The target is 50S ribosomal protein L38e from the TACK group.

Target sequence: MPKEIFSKEKFLELAQYARECRVKRLGDTVKLKLRLKRYLYTYKTNPKEAEELLKAIKCPVREI

Starting binder sequence: SEKEKEEAVKGITDDTTDDMQDPVDKDEEEPPEVIAAGKKYIRLIRKKLKKLKDNPAVAKKMAEKYKNEFMRRWGENPRKFWKEVMG

All structures and outcomes described here are computed predictions, not experimental measurements.

## Trial 1: G11L+K26A

G11L+K26A ranks lower than the starting design, which remains the current lead. Gly11 and Lys26 sit in the binder's first helix, and neither makes lasting contact with the target. The variant cannot be placed reliably on the target, and the contacts do not explain why.

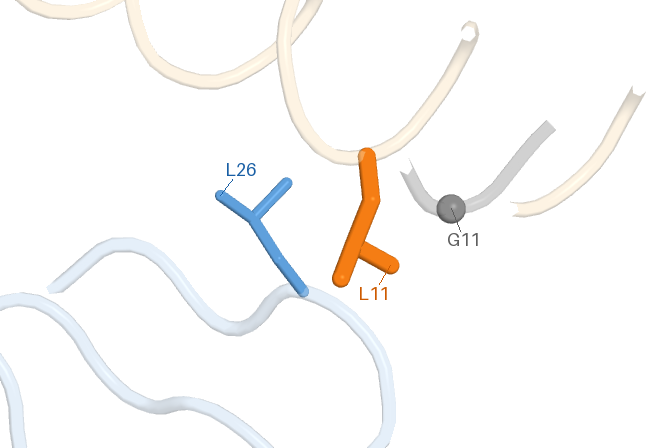
G11L is overlaid on the earlier pose near target Leu26, with the old side chain in gray, the new one in orange and the target residue in blue. Here and below, any dashes link polar atoms that lie close in one sampled model; the discussion ignores those that don't recur across predictions.

## Trial 2: D18G+P23Y

The predicted effect of D18G+P23Y is negative. In the first helix, binder Asp18 rests against target Lys24 and Leu26 and forms salt bridges with Lys31 and Lys33, while binder Pro23 only grazes target Pro2. No dependable binding mode emerges for the variant. Glycine removes the charge and tends to loosen helices, a plausible cause, although the tyrosine may also contribute.

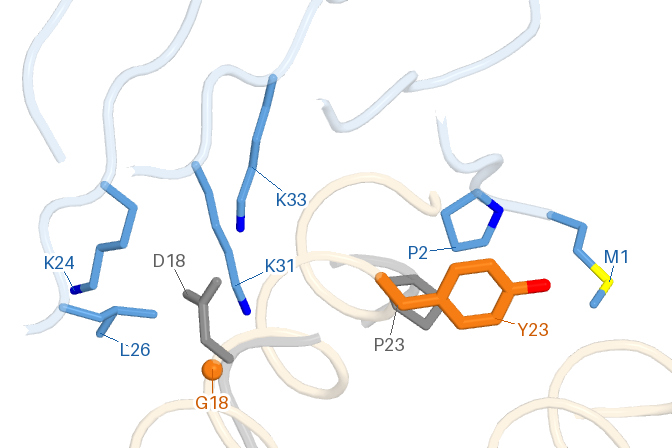
D18G+P23Y is overlaid on the earlier pose, with target Pro2, Lys24, Leu26, Lys31 and Lys33.

## Trial 3: D18S+D19Y

With D18S+D19Y, the design is predicted to bind worse. Binder Asp19 pairs with target Lys31 and Lys44, so together with its neighbor Asp18 it presents an acidic patch to a cluster of lysines on the target's strands. Serine and tyrosine are both neutral, which may be why the variant finds no clear placement.

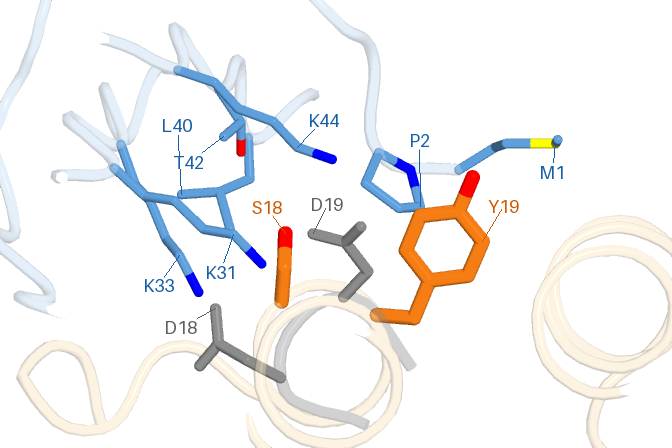
D18S+D19Y is laid onto the earlier pose beside target Lys31, Lys33 and Lys44.

## Trial 4: D19T+P23W

D19T+P23W is inferior by the score, so the starting design is still the current lead. Threonine cannot keep the salt bridges from binder Asp19 to target Lys31 and Lys44. Tryptophan offers target Pro2 more surface than proline does, but the modelled complex is too uncertain to show whether they meet.

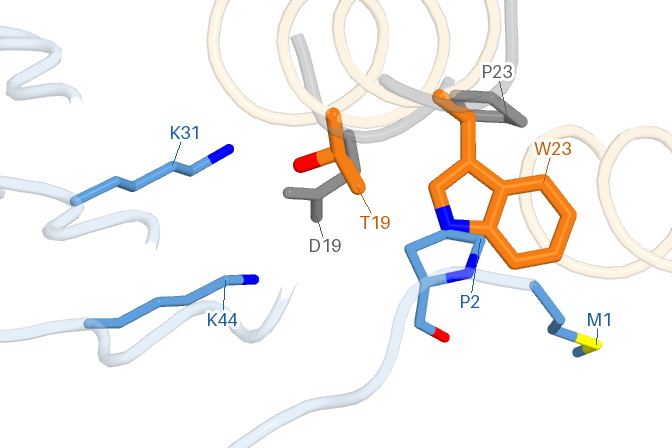
D19T+P23W appears on the earlier pose with target Met1, Pro2, Lys31 and Lys44.

## Trial 5: P23W+K26A

P23W+K26A ranks far higher and becomes the current lead, carrying both mutations forward. Where binder Pro23 hardly reached the target, Trp23 lies against target Met1 and Pro2. Binder Ala26, replacing a lysine with no stable partner, touches target Pro2 and makes a backbone hydrogen bond to Arg35.

The binder also shifts. Its Asp22 gains a hydrogen bond to target Thr42, and its Asp25 a backbone hydrogen bond to target Arg35. Meanwhile, binder Asp18 leaves target Lys24, and binder Asp27 loses its salt bridge to target Arg22.

A broad ring and a small methyl group probably suit the nonpolar side chains at the target's N-terminus, and removing proline may help the helix. Neither mutation is tested alone, and each has already appeared in a lower-ranking pair, so the credit goes to the combination.

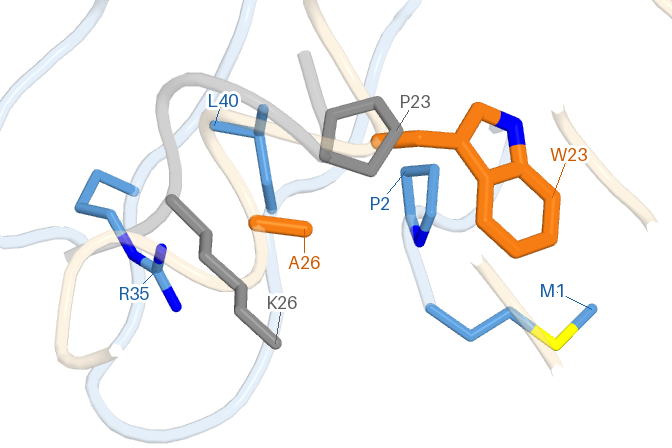
P23W+K26A is shown with target Met1, Pro2, Arg35 and Leu40.

## Trial 6: D22Q

The modelled interface deteriorates sharply with D22Q. In the current lead, binder Asp22 nestles among target Pro2, Lys33 and Leu40, with a salt bridge to Lys33 and a hydrogen bond to Thr42. Glutamine can still form hydrogen bonds, but it is neutral and longer. Either difference could explain why the variant has no reliable pose.

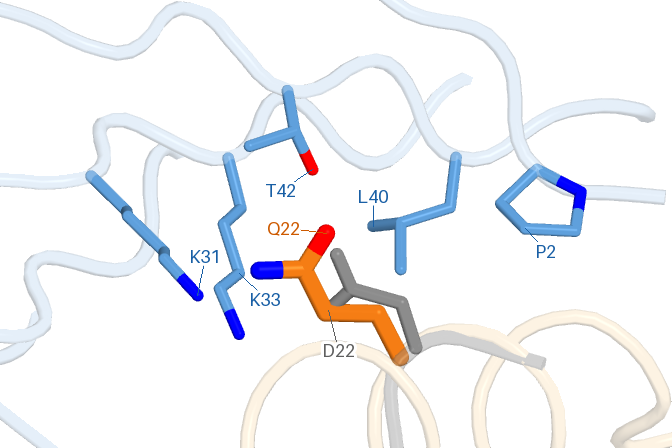
D22Q is overlaid on the earlier pose among target Pro2, Lys33, Leu40 and Thr42.

## Trial 7: W23F+A26E

W23F+A26E ranks about level with the current lead and is not carried forward. Binder Phe23 covers target Met1 and Pro2 as tryptophan did. Binder Glu26 keeps the Pro2 contact and the backbone hydrogen bond to target Arg35, adds packing with target Met1, Tyr39 and Leu40, and hydrogen bonds to the backbones of Met1 and Leu40. Extra contacts need not raise the ranking: both positions may be tolerant, or the mutations may offset each other.

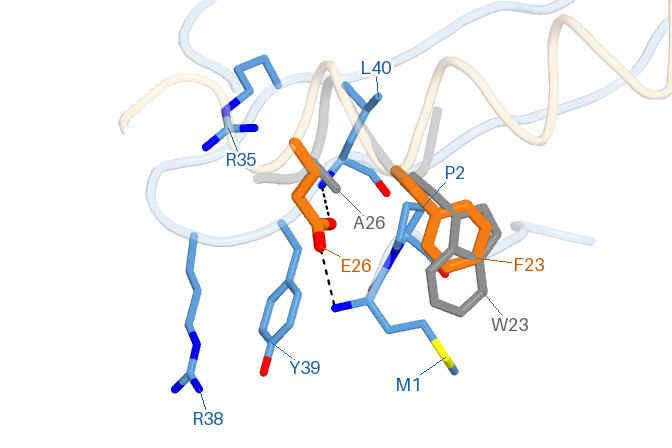
W23F+A26E is shown with target Met1, Pro2, Arg35, Tyr39 and Leu40.

## Trial 8: D19T+W23Y

For D19T+W23Y, the predicted effect is negative. Binder Tyr23 retains the packing against target Met1 and Pro2. Binder Thr19, however, offers only a hydrogen bond to target Lys31 in place of salt bridges to Lys31 and Lys44, and binder Asp15 loses its backbone hydrogen bond to Lys31. The missing charge is the likelier cause, though the pair does not isolate it.

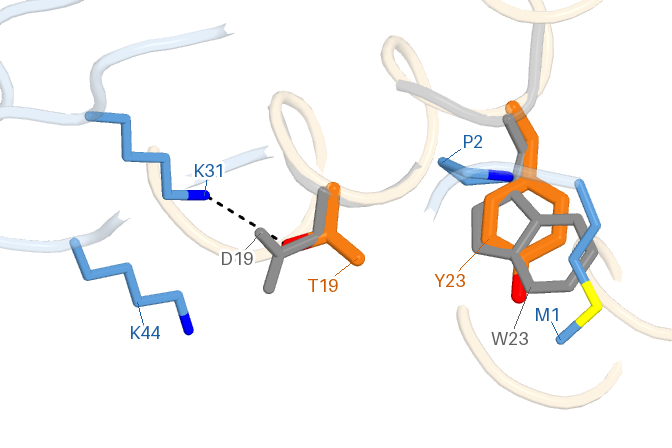
D19T+W23Y is drawn beside target Met1, Pro2, Lys31 and Lys44.

## Trial 9: D22T+A26V

D22T+A26V is predicted to bind much worse. Binder Thr22 still touches target Pro2 and Leu40, but the salt bridge to Lys33 becomes a hydrogen bond and the link to Thr42 disappears. Binder Val26 keeps alanine's contacts and also reaches target Met1 and Leu40. That packing apparently cannot repay the lost charge, and both new residues are beta-branched, which helices tend to disfavor.

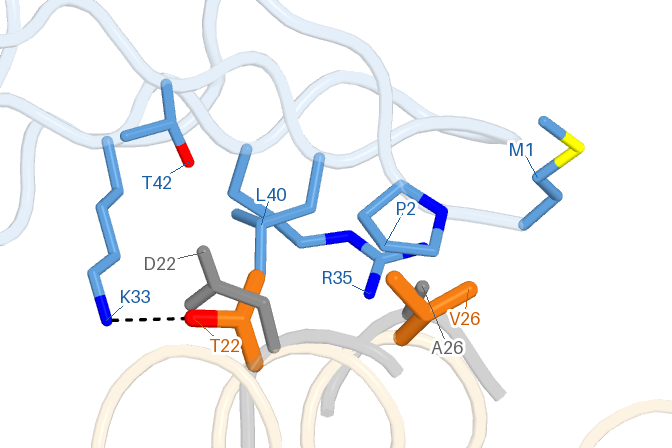
D22T+A26V is shown with target Met1, Pro2, Lys33, Leu40 and Thr42.

## Trial 10: D18P

D18P is far inferior by the score. In the current lead, binder Asp18 leans on target Leu26 and pairs with Lys31 and Lys33. Proline has no charge and lacks the backbone amide hydrogen that a helix uses, and both losses may underlie the variant's uncertain placement.

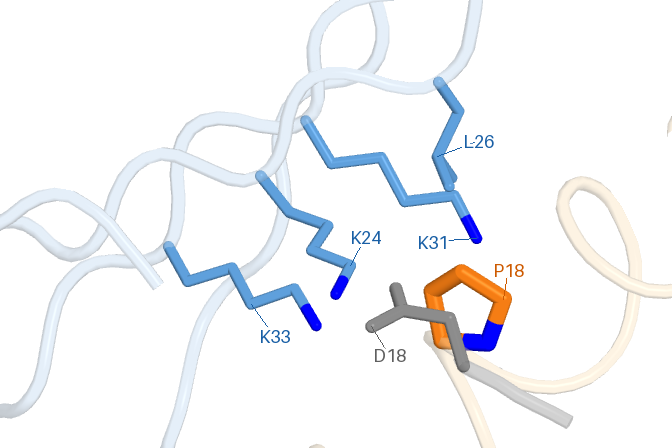
D18P is laid onto the earlier pose near target Lys24, Leu26, Lys31 and Lys33.

## Trial 11: D18W+D19W

The design ranks much lower with D18W+D19W. Bulky neutral rings replace the binder aspartates that engage target Lys31, Lys33 and Lys44, and no trustworthy complex results. Aromatic rings can interact favorably with lysine, but here they appear to be poor substitutes for carboxylates.

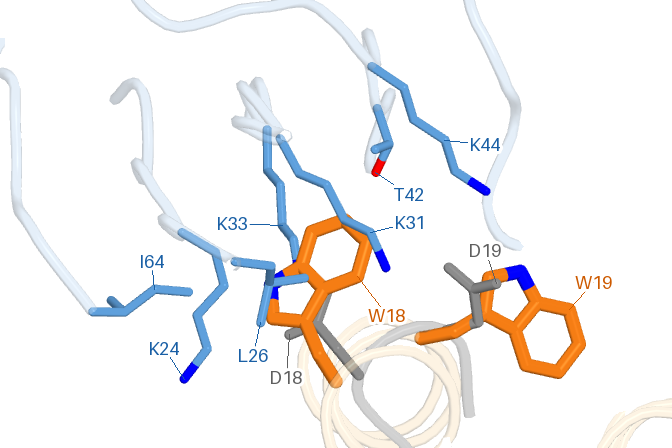
D18W+D19W appears on the earlier pose with target Leu26, Lys31, Lys33 and Lys44.

## Trial 12: D18Y

D18Y has a strongly negative predicted effect. Tyrosine might in principle preserve the packing of binder Asp18 on target Leu26, but not its salt bridges to Lys31 and Lys33, and the variant's pose is unresolved. Since tyrosine leaves backbone hydrogen bonding available, helix disruption is probably not the whole story at this position.

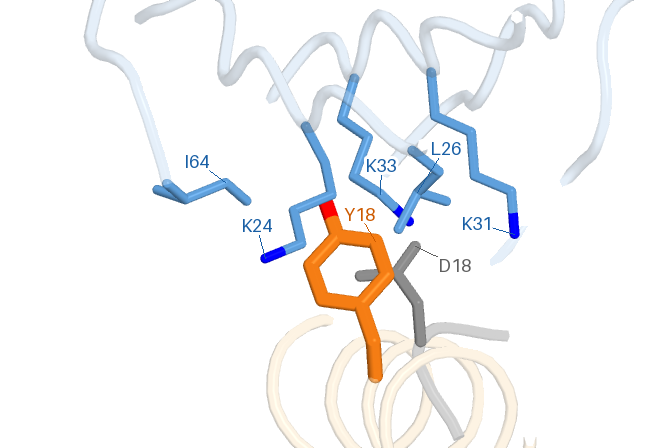
D18Y is shown with target Lys24, Leu26, Lys31 and Lys33.

## Trial 13: D22E

With D22E, the design is predicted to bind far worse. Glutamate keeps the charge that binder Asp22 presents to target Lys33 and adds just a methylene group, yet the variant cannot be positioned with confidence. This suggests that length matters in the space between target Pro2, Lys33, Leu40 and Thr42.

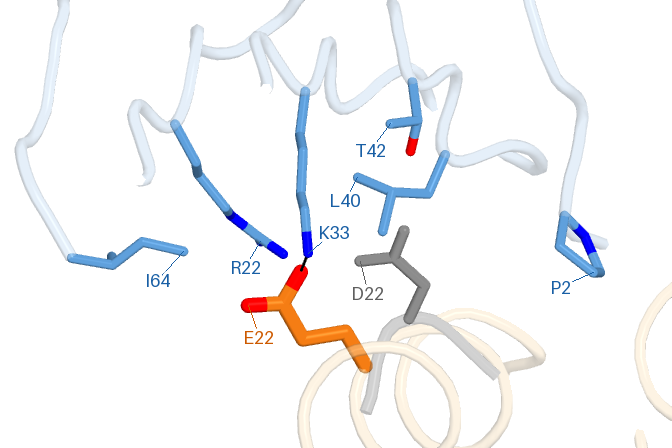
D22E is drawn with target Pro2, Lys33, Leu40 and Thr42.

## Trial 14: E28P

E28P makes the modelled interface deteriorate greatly. Binder Glu28, in the loop after the first helix, forms salt bridges with target Arg22 and Arg35, whereas Pro28 has no persistent contact. The hydrogen bonds from binder Asp22 to target Thr42 and from binder Asp25 to target Arg35 also vanish. Target Lys44 gains a salt bridge with binder Asp15, but now lies near the like charge of binder Lys67. The glutamate seems to anchor this end of the interface, although proline may also distort the loop.

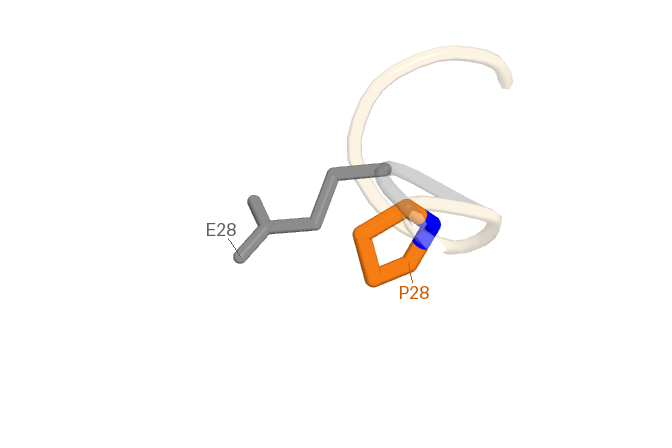
E28P is shown with the old binder laid onto the new pose and no target residue close enough to draw.

## Trial 15: D15M

D15M is superior by the score and joins P23W+K26A in the current lead. Binder Asp15, in the first helix, made a salt bridge and a backbone hydrogen bond to target Lys31. Methionine instead lies against target Leu26, Thr29 and Lys44. Binder Asp22 picks up a salt bridge to target Lys31 while losing its hydrogen bond to Thr42, and binder Ala26 now reaches target Met1. A flexible nonpolar side chain plausibly suits this edge of the site because other binder acids can satisfy Lys31.

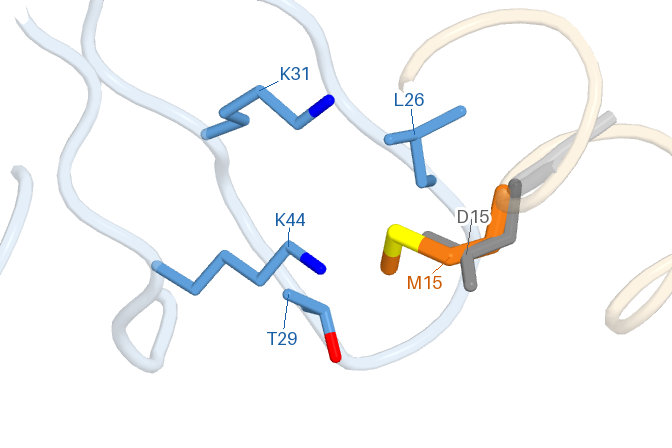
D15M is shown with target Leu26, Thr29, Lys31 and Lys44.

## Trial 16: D18W

D18W ranks far below the current lead. Binder Asp18 was still touching target Leu26 and bridging Lys31 and Lys33, and the tryptophan variant has no convincing binding mode. Unlike in trial 11, binder Asp19 is intact, so a neighboring acid apparently cannot compensate.

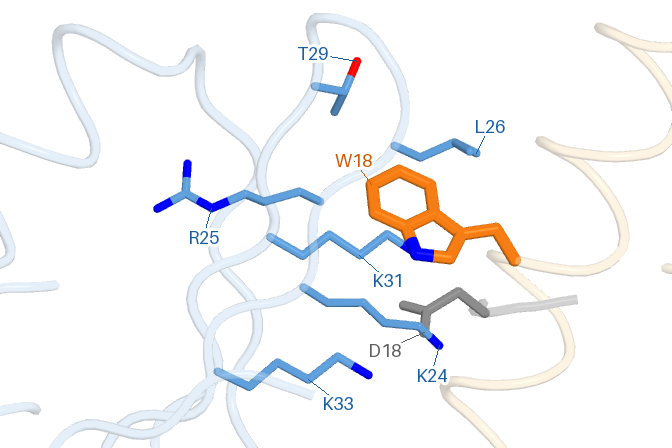
D18W is drawn beside target Lys24, Leu26, Lys31 and Lys33.

## Trial 17: D22V

The predicted effect of D22V is strongly negative. Binder Asp22 now pairs with target Lys31 and Lys33 while touching Pro2 and Leu40. Valine might suit those nonpolar neighbors, but it offers the lysines no countercharge, which may explain why its placement is unreliable.

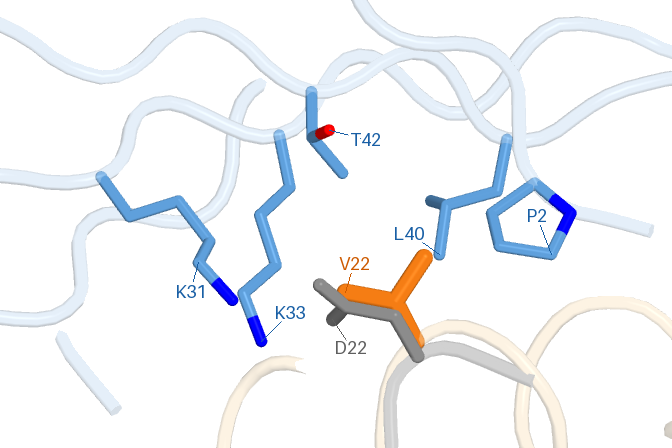
D22V is overlaid on the earlier pose among target Pro2, Lys31, Lys33 and Leu40.

## Trial 18: D22Y+E28H

D22Y+E28H is predicted to bind much worse and is not kept. Tyrosine puts a large ring where binder Asp22 meets target Lys31 and Lys33, and a mostly neutral histidine replaces binder Glu28, which lies against target Arg35 in a salt bridge. No credible pose emerges. Both positions have been sensitive to single mutations, so either could be responsible.

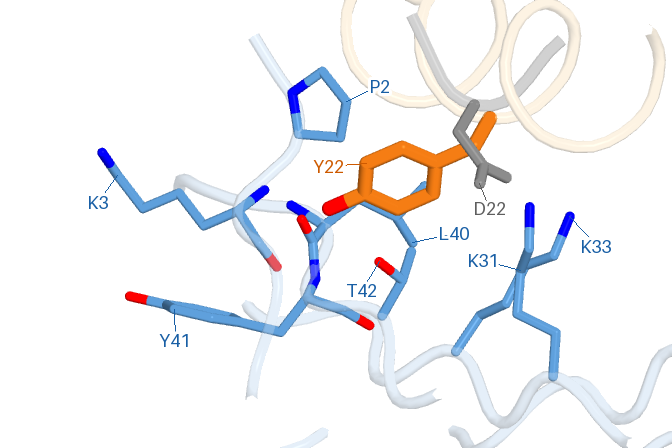
D22Y is laid onto the earlier pose with target Pro2, Lys31, Lys33, Leu40 and Thr42.

## What the target wants from a binder

The best design overall carries D15M+P23W+K26A. It ranks far higher than the start, and its interface is predicted with confidence.

Final binder sequence: SEKEKEEAVKGITDMTTDDMQDWVDADEEEPPEVIAAGKKYIRLIRKKLKKLKDNPAVAKKMAEKYKNEFMRRWGENPRKFWKEVMG

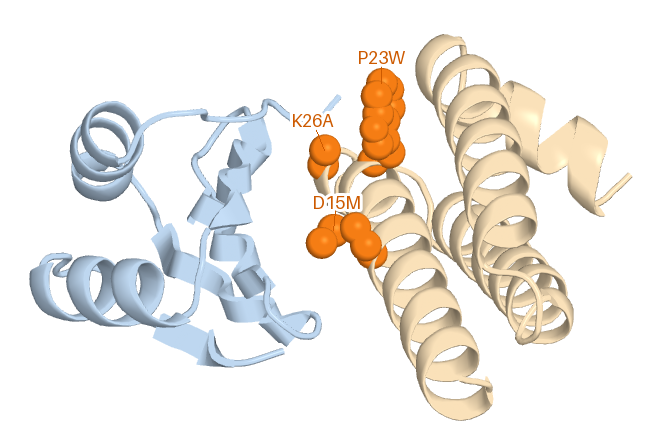
The final complex shows the target in pale blue and the binder in pale orange, with side chains that differ from the start as orange spheres.

The predictions favor a helix with an acidic center and nonpolar contacts on either side. Binder Asp18, Asp19 and Asp22 meet target Lys31, Lys33 and Lys44. The case for aspartate is strongest at position 22, where even glutamate ranks far lower, and strong at 18. It is less direct at 19, which is only ever mutated alongside another position. Further along, binder Glu28 and a backbone hydrogen bond from Asp25 hold target Arg35.

On one flank, the predictions prefer methionine to aspartate at binder position 15, against target Leu26, Thr29 and Lys44. On the other, they favor binder Trp23 with Ala26 over target Met1 and Pro2, and Phe23 with Glu26 does about as well. They disfavor neutral or bulky replacements for the central aspartates, a longer side chain at position 22, and proline at position 18 or 28.